# Redesigning an antibody against the tofu-6 RRM domain

The target is the RRM domain of embryonic developmental protein tofu-6 from Caenorhabditis elegans.

Target sequence: AGFHIRNIPKAWNDWNLFHVFQNFGKVSYCRVVGQSNDGQVQLGFVNMMSVADADEVRKNLNDGNLIGENFTLKVTDHKN

Starting antibody Fv: VH: QVQLQESGPGLVKPSETLSLTCTVSGSSIINSSVHWVRQPPGKGLEGLGVILVRGSTDYNSALMSRVTISKDNSKSQVSLKMSSLTAADTAVYYCARESIDNPIDVWGQGTTVTVSS VL: DIQMTQSPSSLSASLGDRVTISCSASQGISRYLNWYQQKPDGTVKLLIYYASSLESGVPSRFSGSGSGTDYTLTISSLQPEDIATYYCQQRYDLPATFGGGTKLEIK

Folding the sequences together gives this model.
Amino acid sequence: AGFHIRNIPKAWNDWNLFHVFQNFGKVSYCRVVGQSNDGQVQLGFVNMMSVADADEVRKNLNDGNLIGENFTLKVTDHKN
Amino acid sequence: QVQLQESGPGLVKPSETLSLTCTVSGSSIINSSVHWVRQPPGKGLEGLGVILVRGSTDYNSALMSRVTISKDNSKSQVSLKMSSLTAADTAVYYCARESIDNPIDVWGQGTTVTVSS
Amino acid sequence: DIQMTQSPSSLSASLGDRVTISCSASQGISRYLNWYQQKPDGTVKLLIYYASSLESGVPSRFSGSGSGTDYTLTISSLQPEDIATYYCQQRYDLPATFGGGTKLEIK
């Protein structure tokens, strides 16, 4: 059960992304994969271990956004 | 500056329940995870468990029947309760904070708990 | 829980020496491994996270490497203030678990 993540802060690596999503369940795969076209943010993927873990992520989205104190991640379902 | 301070009784009797509090100052804990870690005399660090940002917990499997961690965001406090104490539970107990997106960056000074008749 | 095996348990080295400490996990932890320093007074601080990322304010003589199950901490030139016990910790599968520690002494 996977997500495509946009608007990842430039300073983040896989660790930061992993930490955020582990608050909702077990993470099976997590990777920051590149920069946006303008270079201001990064892109990534997160797979949760189970459908239940992924559903917990979805419950915590506000209009597709996962909002933290110093970040807002844009989260969409990722089809394999 | 974020600081963590453990508090609770230093001496407890076997079979009783240990109750420790970790108070976080200089930051809100709404977006923090907190680990409890102990260190018996002369031994290494042993993780007891973690309470995550959303309040879910994951406990050390050897201790999970005896350990409860809870979080009170309004008081900026995290508590540890451990039942059925024995002398083997004598240790220094630490709390340690992670922000939602960063590794553990702040440890408390630790509090010594002795379990003795 | 994931078991972490750390070696050596103790180590004595001279100032200026290159020191290497090893850590092995019972399963792959995908580089979600941290290194901590505990000073003799008991204070603990993070040195390295995500196997090789240096925490802010940590001297560049500290470095980390590894992948899968096997990880190392290296001190390139040992300094007097490096007297401490070093712990690895996996932060992949909760609860986080620690290695047994390596007590480092200066000859």

Every structure and binding change described here is a computer prediction rather than an experimental observation.

## Round 1: H:L52T + L:Y32N

H: and L: mark the antibody's heavy and light chains, target residues have no prefix, and each chain is numbered sequentially. H:L52 grazes Q22 and N23, while L:Y32 rests against W15 and F18.

Replacing both is predicted to impair binding severely, so the starting design remains the parent sequence, the best so far. No reliable pose emerges to explain this, though smaller polar side chains may sacrifice useful packing.

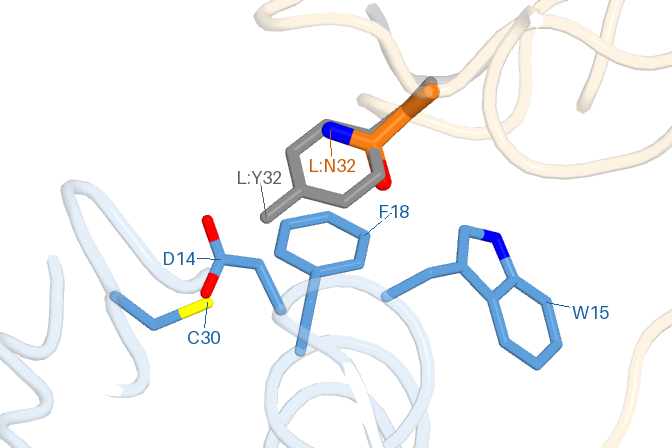
L:Y32N near D14, W15, F18 and C30, with the old side chain gray, the new one orange and target residues blue. Only one of the repeated predictions is pictured each time, with dashes for its possible hydrogen bonds; the discussion ignores those that don't recur across predictions.

## Round 2: L:Y92I

In CDR-L3, L:Y92 lies against F18 and hydrogen bonds through its backbone to Q22.

The variant scores level with the parent sequence and is not kept. Isoleucine preserves both contacts, although L:D93 loses its salt bridge to K26. The aromatic ring appears dispensable here.

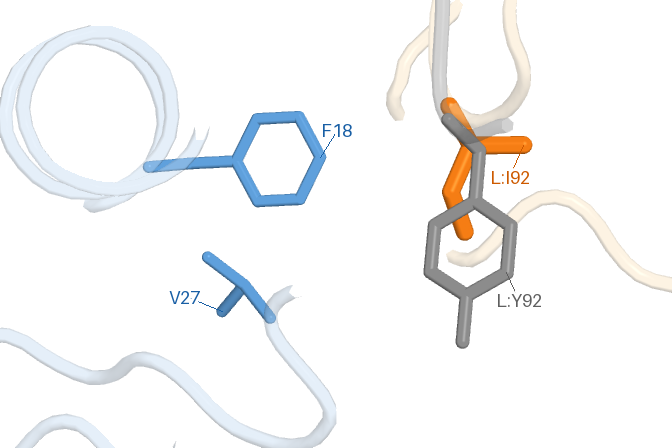
L:Y92I beside F18 and V27.

## Round 3: H:V34F + H:S99T + H:I104N

H:S99 in CDR-H3 brushes H19, while H:V34 and H:I104 make no lasting contact with the target.

This trio ranks better and becomes the parent sequence. None of the new residues consistently touches the target. H:R54 trades a hydrogen bond to N60 for one to the N23 backbone, and H:D101 loses its backbone bond to N16. These contacts leave the gain unexplained.

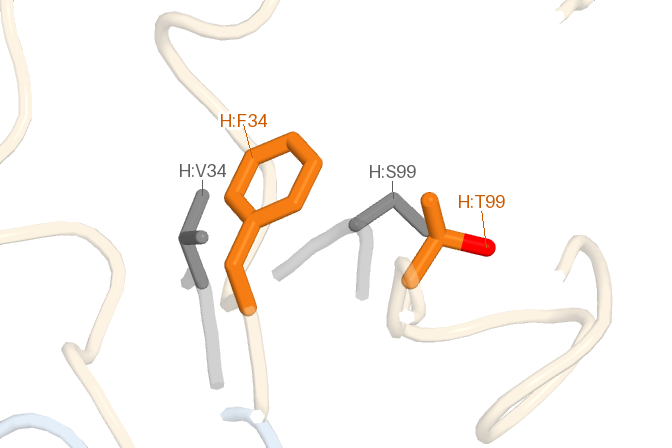
H:S99T and H:V34F, with no target residue near enough to draw.

## Round 4: H:L52I + L:R91F

H:L52 lightly contacts Q22 and N23. L:R91 leans on W15 and hydrogen bonds to Q22.

The pair is predicted to destabilize the complex greatly and is dropped. There is no dependable pose to inspect. Phenylalanine cannot supply arginine's side-chain hydrogen bonds, and isoleucine, like the earlier threonine, branches close to the backbone, which might disturb CDR-H2. Either replacement could be responsible.

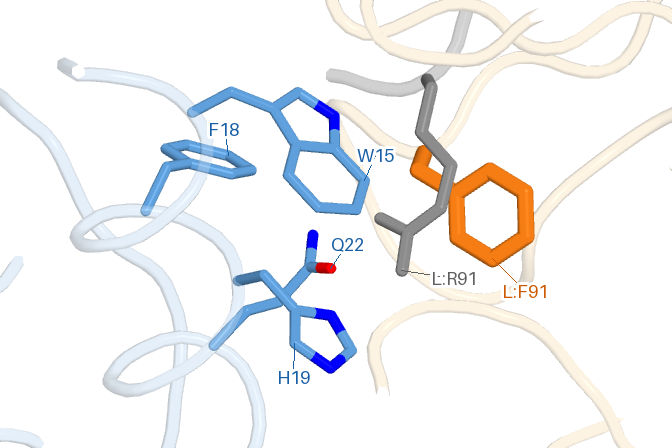
L:R91F with W15, F18, H19 and Q22.

## Round 5: H:S56K + H:T99S

Neither H:S56 in CDR-H2 nor H:T99, which reverts to serine, has a persistent target partner.

Together the replacements are predicted to improve binding, and both are carried forward. H:K56 forms a salt bridge with D53, and the H:S99 backbone hydrogen bonds to H19. H:S33 gains a bond to N23 and H:L52 settles against F24 and G25, while some hydrogen bonds elsewhere disappear. The new charge pair plausibly helps, but the reversion may contribute too.

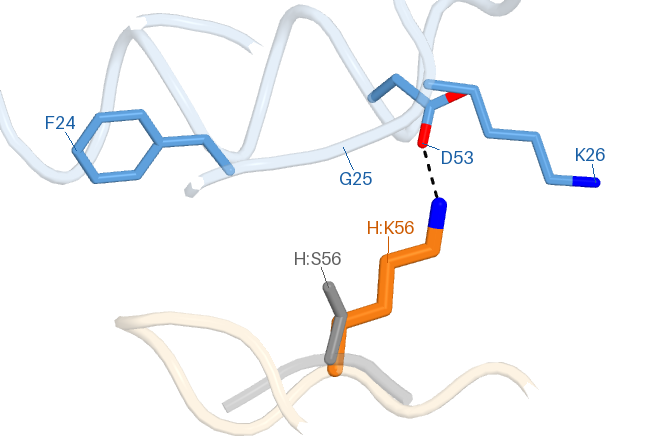
H:S56K near F24, G25, K26 and D53, with the old binder overlaid on the new pose.

## Round 6: H:V53L + H:D101N + L:Y32D

H:V53 touches N23 and F24, bonding backbone to backbone with N23. H:D101 meets G68 and E69 and hydrogen bonds to the E69 backbone. L:Y32 covers W15 and F18.

The combination scores far below the parent sequence and is discarded. H:L53 keeps only its packing against N23, H:N101 makes glancing contacts, and L:D32 leaves the aromatic pair to bond with H19. The D53 salt bridge also breaks. Such widespread losses suggest a shifted fit, without singling out one replacement.

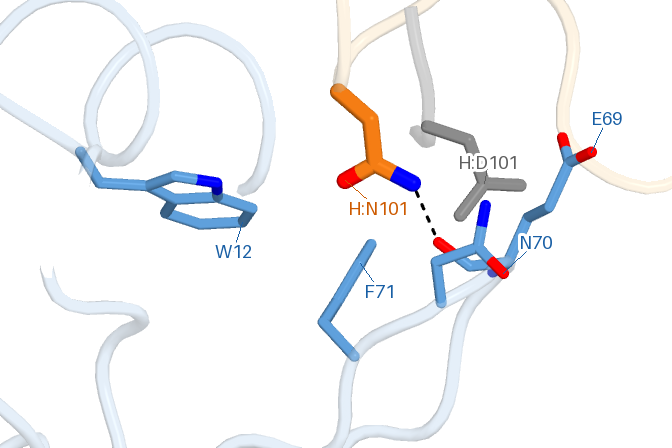
H:D101N near W12, E69, N70 and F71, with the old binder overlaid on the new pose.

## Round 7: H:S32N + H:K56Q

H:S32 in CDR-H1 skims N23, and H:K56 pairs with D53.

These changes are predicted to diminish binding sharply, so the parent sequence stands. Neither new residue holds on to the target. CDR-H2 also loses H:L52's contacts with F24 and G25 and H:V53's backbone bond to N23. Neutral glutamine cannot form a salt bridge, which is a likely cost, although H:S32N may share the blame.

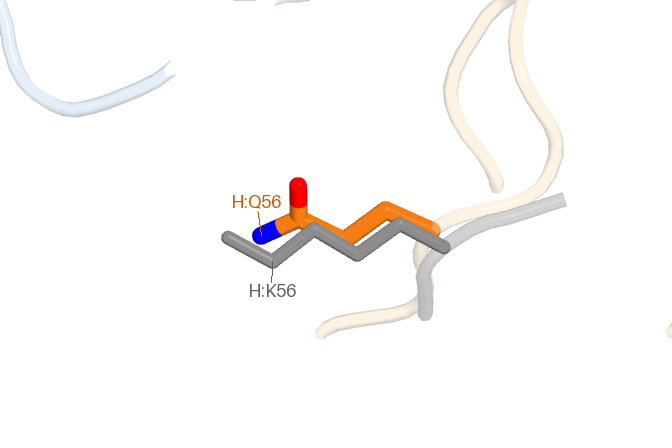
H:K56Q with the old binder overlaid on the new pose and no target residue near enough to draw.

## Round 8: H:S33L + H:P103F

H:S33 hydrogen bonds to N23, while H:P103 in CDR-H3 nestles against W15 and H19.

The variant ranks far worse and is set aside. H:F103 reaches W12, W15, N16, H19 and V20, but H:L33 only grazes N23. Broader contact apparently cannot make up for losing serine's hydrogen bond, proline's restraint on the loop, or both.

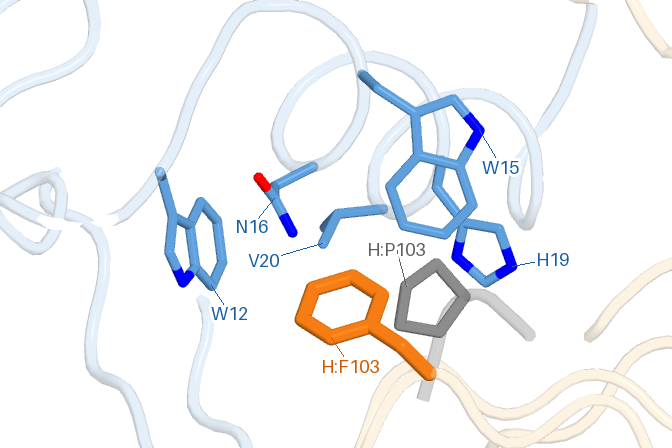
H:P103F among W12, W15, N16, H19 and V20.

## Round 9: H:E98P + L:R31N + L:Y92L

H:E98 sits against H19, L:R31 has no regular target contact, and L:Y92 engages F18 and Q22.

This set scores below the parent sequence and is not retained. L:L92 preserves tyrosine's contacts, while H:P98 and L:N31 find no stable partner. H:R54 and H:I100 leave F24, and H:D101 loses its bond to E69. Proline may distort CDR-H3, though its effect is not isolated.

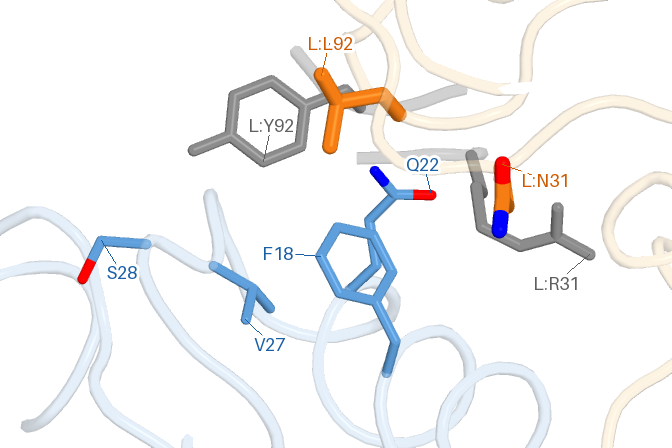
L:Y92L and L:R31N with F18, Q22, V27 and S28.

## Round 10: H:E98S + L:Y50M

H:E98 contacts H19, and L:Y50 in CDR-L2 lies across N13 and W15.

Predicted binding is essentially unchanged, and the parent sequence stays. H:S98 merely brushes N23, while L:M50 retains W15. Unless opposing effects cancel, neither the glutamate nor the tyrosine ring seems essential.

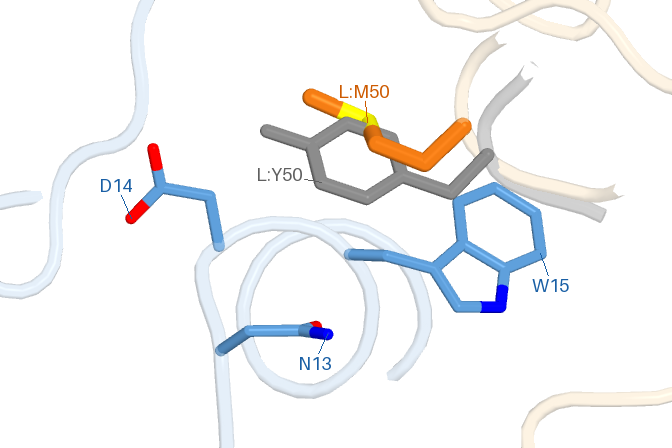
L:Y50M beside N13, D14 and W15.

## Round 11: H:S33E + H:P103M

The starting contacts are H:S33's hydrogen bond to N23 and H:P103's fit against W15 and H19.

The pair is predicted to destabilize the complex severely and is rejected. H:M103 touches W15, N16 and H19, but H:E33 disengages, and CDR-H2 loses contacts along N23 to G25. As in round 8, larger residues may fit poorly where a small hydroxyl and a rigid ring served, though the two effects cannot be separated.

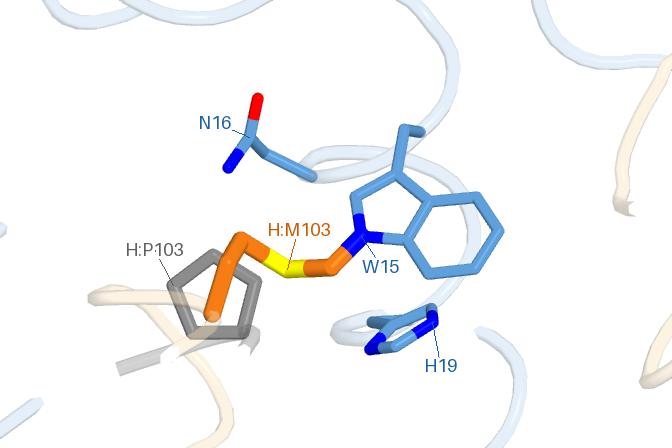
H:P103M near W15, N16 and H19, with the old binder overlaid on the new pose.

## Round 12: L:Y32I

In CDR-L1, L:Y32 presents its ring to W15 and F18.

Isoleucine ranks about even with tyrosine and is not adopted. It touches both aromatic residues, though L:R91 slips off W15 and L:L94 off K26. Nonpolar surface may be enough here. That would fit the poor results with asparagine and aspartate, although both came with other replacements.

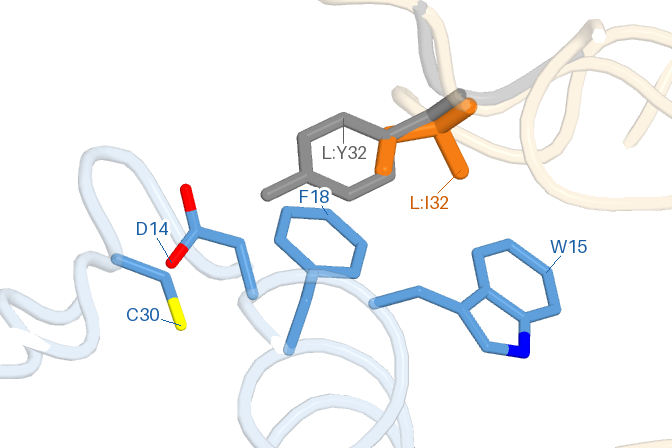
L:Y32I with D14, W15, F18 and C30.

## Round 13: H:D101N

H:D101 touches G68 and E69 and hydrogen bonds to the E69 backbone, while sitting near that residue's negative charge.

This replacement alone is predicted to impair binding greatly, so aspartate stays. H:N101 still touches E69 but loses the hydrogen bond, and H:L52 and H:R54 come away from F24. The carboxylate's bond probably outweighs any repulsion between like charges. This replacement could also account for much of the loss in round 6.

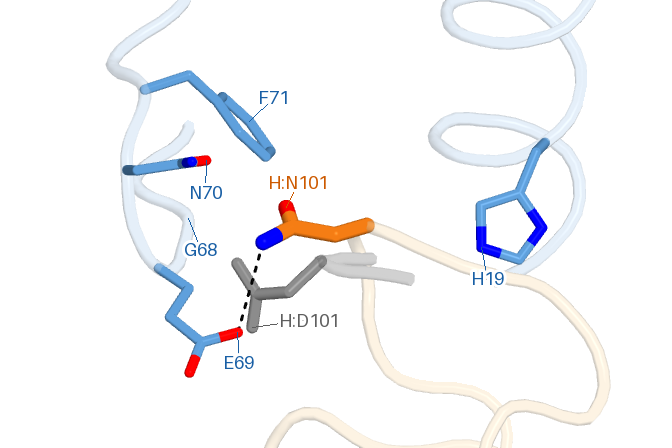
H:D101N with H19, G68, E69, N70 and F71.

## Round 14: H:V53M + H:R54N + H:I100R

All three original residues touch F24. H:V53 also bonds to N23, H:R54 contacts K59 and forms a salt bridge with E56, and H:I100 meets N23 and F71.

The design scores far below the parent sequence and goes no further. H:M53 and H:N54 bond to N23, and H:R100 lies against H19, V20 and F71. None reaches F24, and the salt bridges to E56 and D53 vanish. Those combined losses probably explain the drop.

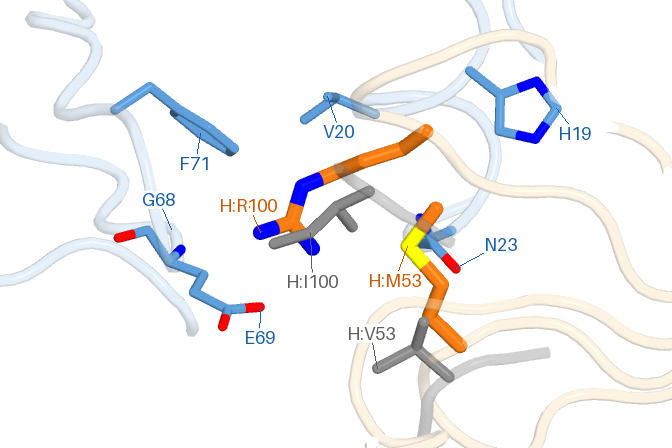
H:I100R and H:V53M near H19, V20, N23 and F71, with the old binder overlaid on the new pose.

## Round 15: H:E98N

Near the start of CDR-H3, H:E98 rests against H19.

Asparagine is predicted to boost binding and is kept. H:N98 only skims N23, while L:Y92 gains a hydrogen bond to the S28 backbone. Removing a charge may make this region easier to bury. Serine and proline also remove it without a gain, however, so either asparagine fits better or their accompanying replacements mask the benefit.

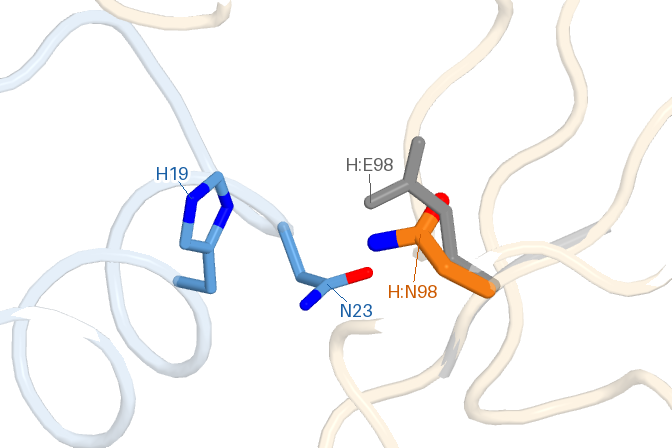
H:E98N beside H19 and N23.

## The final design

The best design carries H:V34F + H:S56K + H:E98N + H:I104N. It ranks far better than the starting antibody, and its interface is modelled with confidence.

Final sequence: VH: QVQLQESGPGLVKPSETLSLTCTVSGSSIINSSFHWVRQPPGKGLEGLGVILVRGKTDYNSALMSRVTISKDNSKSQVSLKMSSLTAADTAVYYCARNSIDNPNDVWGQGTTVTVSS VL: DIQMTQSPSSLSASLGDRVTISCSASQGISRYLNWYQQKPDGTVKLLIYYASSLESGVPSRFSGSGSGTDYTLTISSLQPEDIATYYCQQRYDLPATFGGGTKLEIK

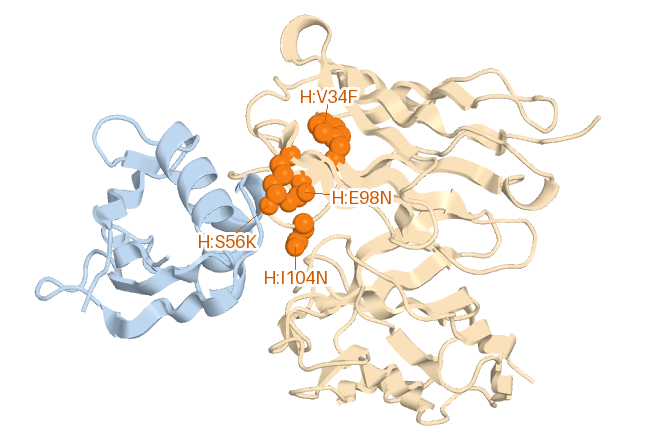
The final complex, with the target pale blue, the binder pale orange and side chains that differ from the start as orange spheres.

## What this target wants from a binder

The predictions favor nonpolar cover over two aromatic patches. Around F24 and F71, it comes from H:L52, H:V53 and H:I100. Around W15 and F18, it comes from H:P103, L:Y32, L:Y49, L:Y50 and L:Y92. Isoleucine is tolerated in place of L:Y32 or L:Y92, so a ring is not always needed.

They also favor complementary charges: H:R54 and H:K56 facing E56 and D53, and H:D58 and L:D93 facing K26. In the final model, H:S33 and heavy-chain backbone groups hydrogen bond to N23, the CDR-L3 backbone to Q22, and H:N104 to W15. The clearest preferences, each isolated by a single replacement, are H:D101 over asparagine and H:N98 over glutamate.

Combined replacements give more tentative warnings: avoid removing the CDR-H2 positive charges, enlarging H:S33 and H:P103 together, swapping H:L52 for threonine or isoleucine, or exchanging L:Y32 for a small polar residue. Here, neither adding contacts nor removing an apparent charge clash guarantees better predicted binding.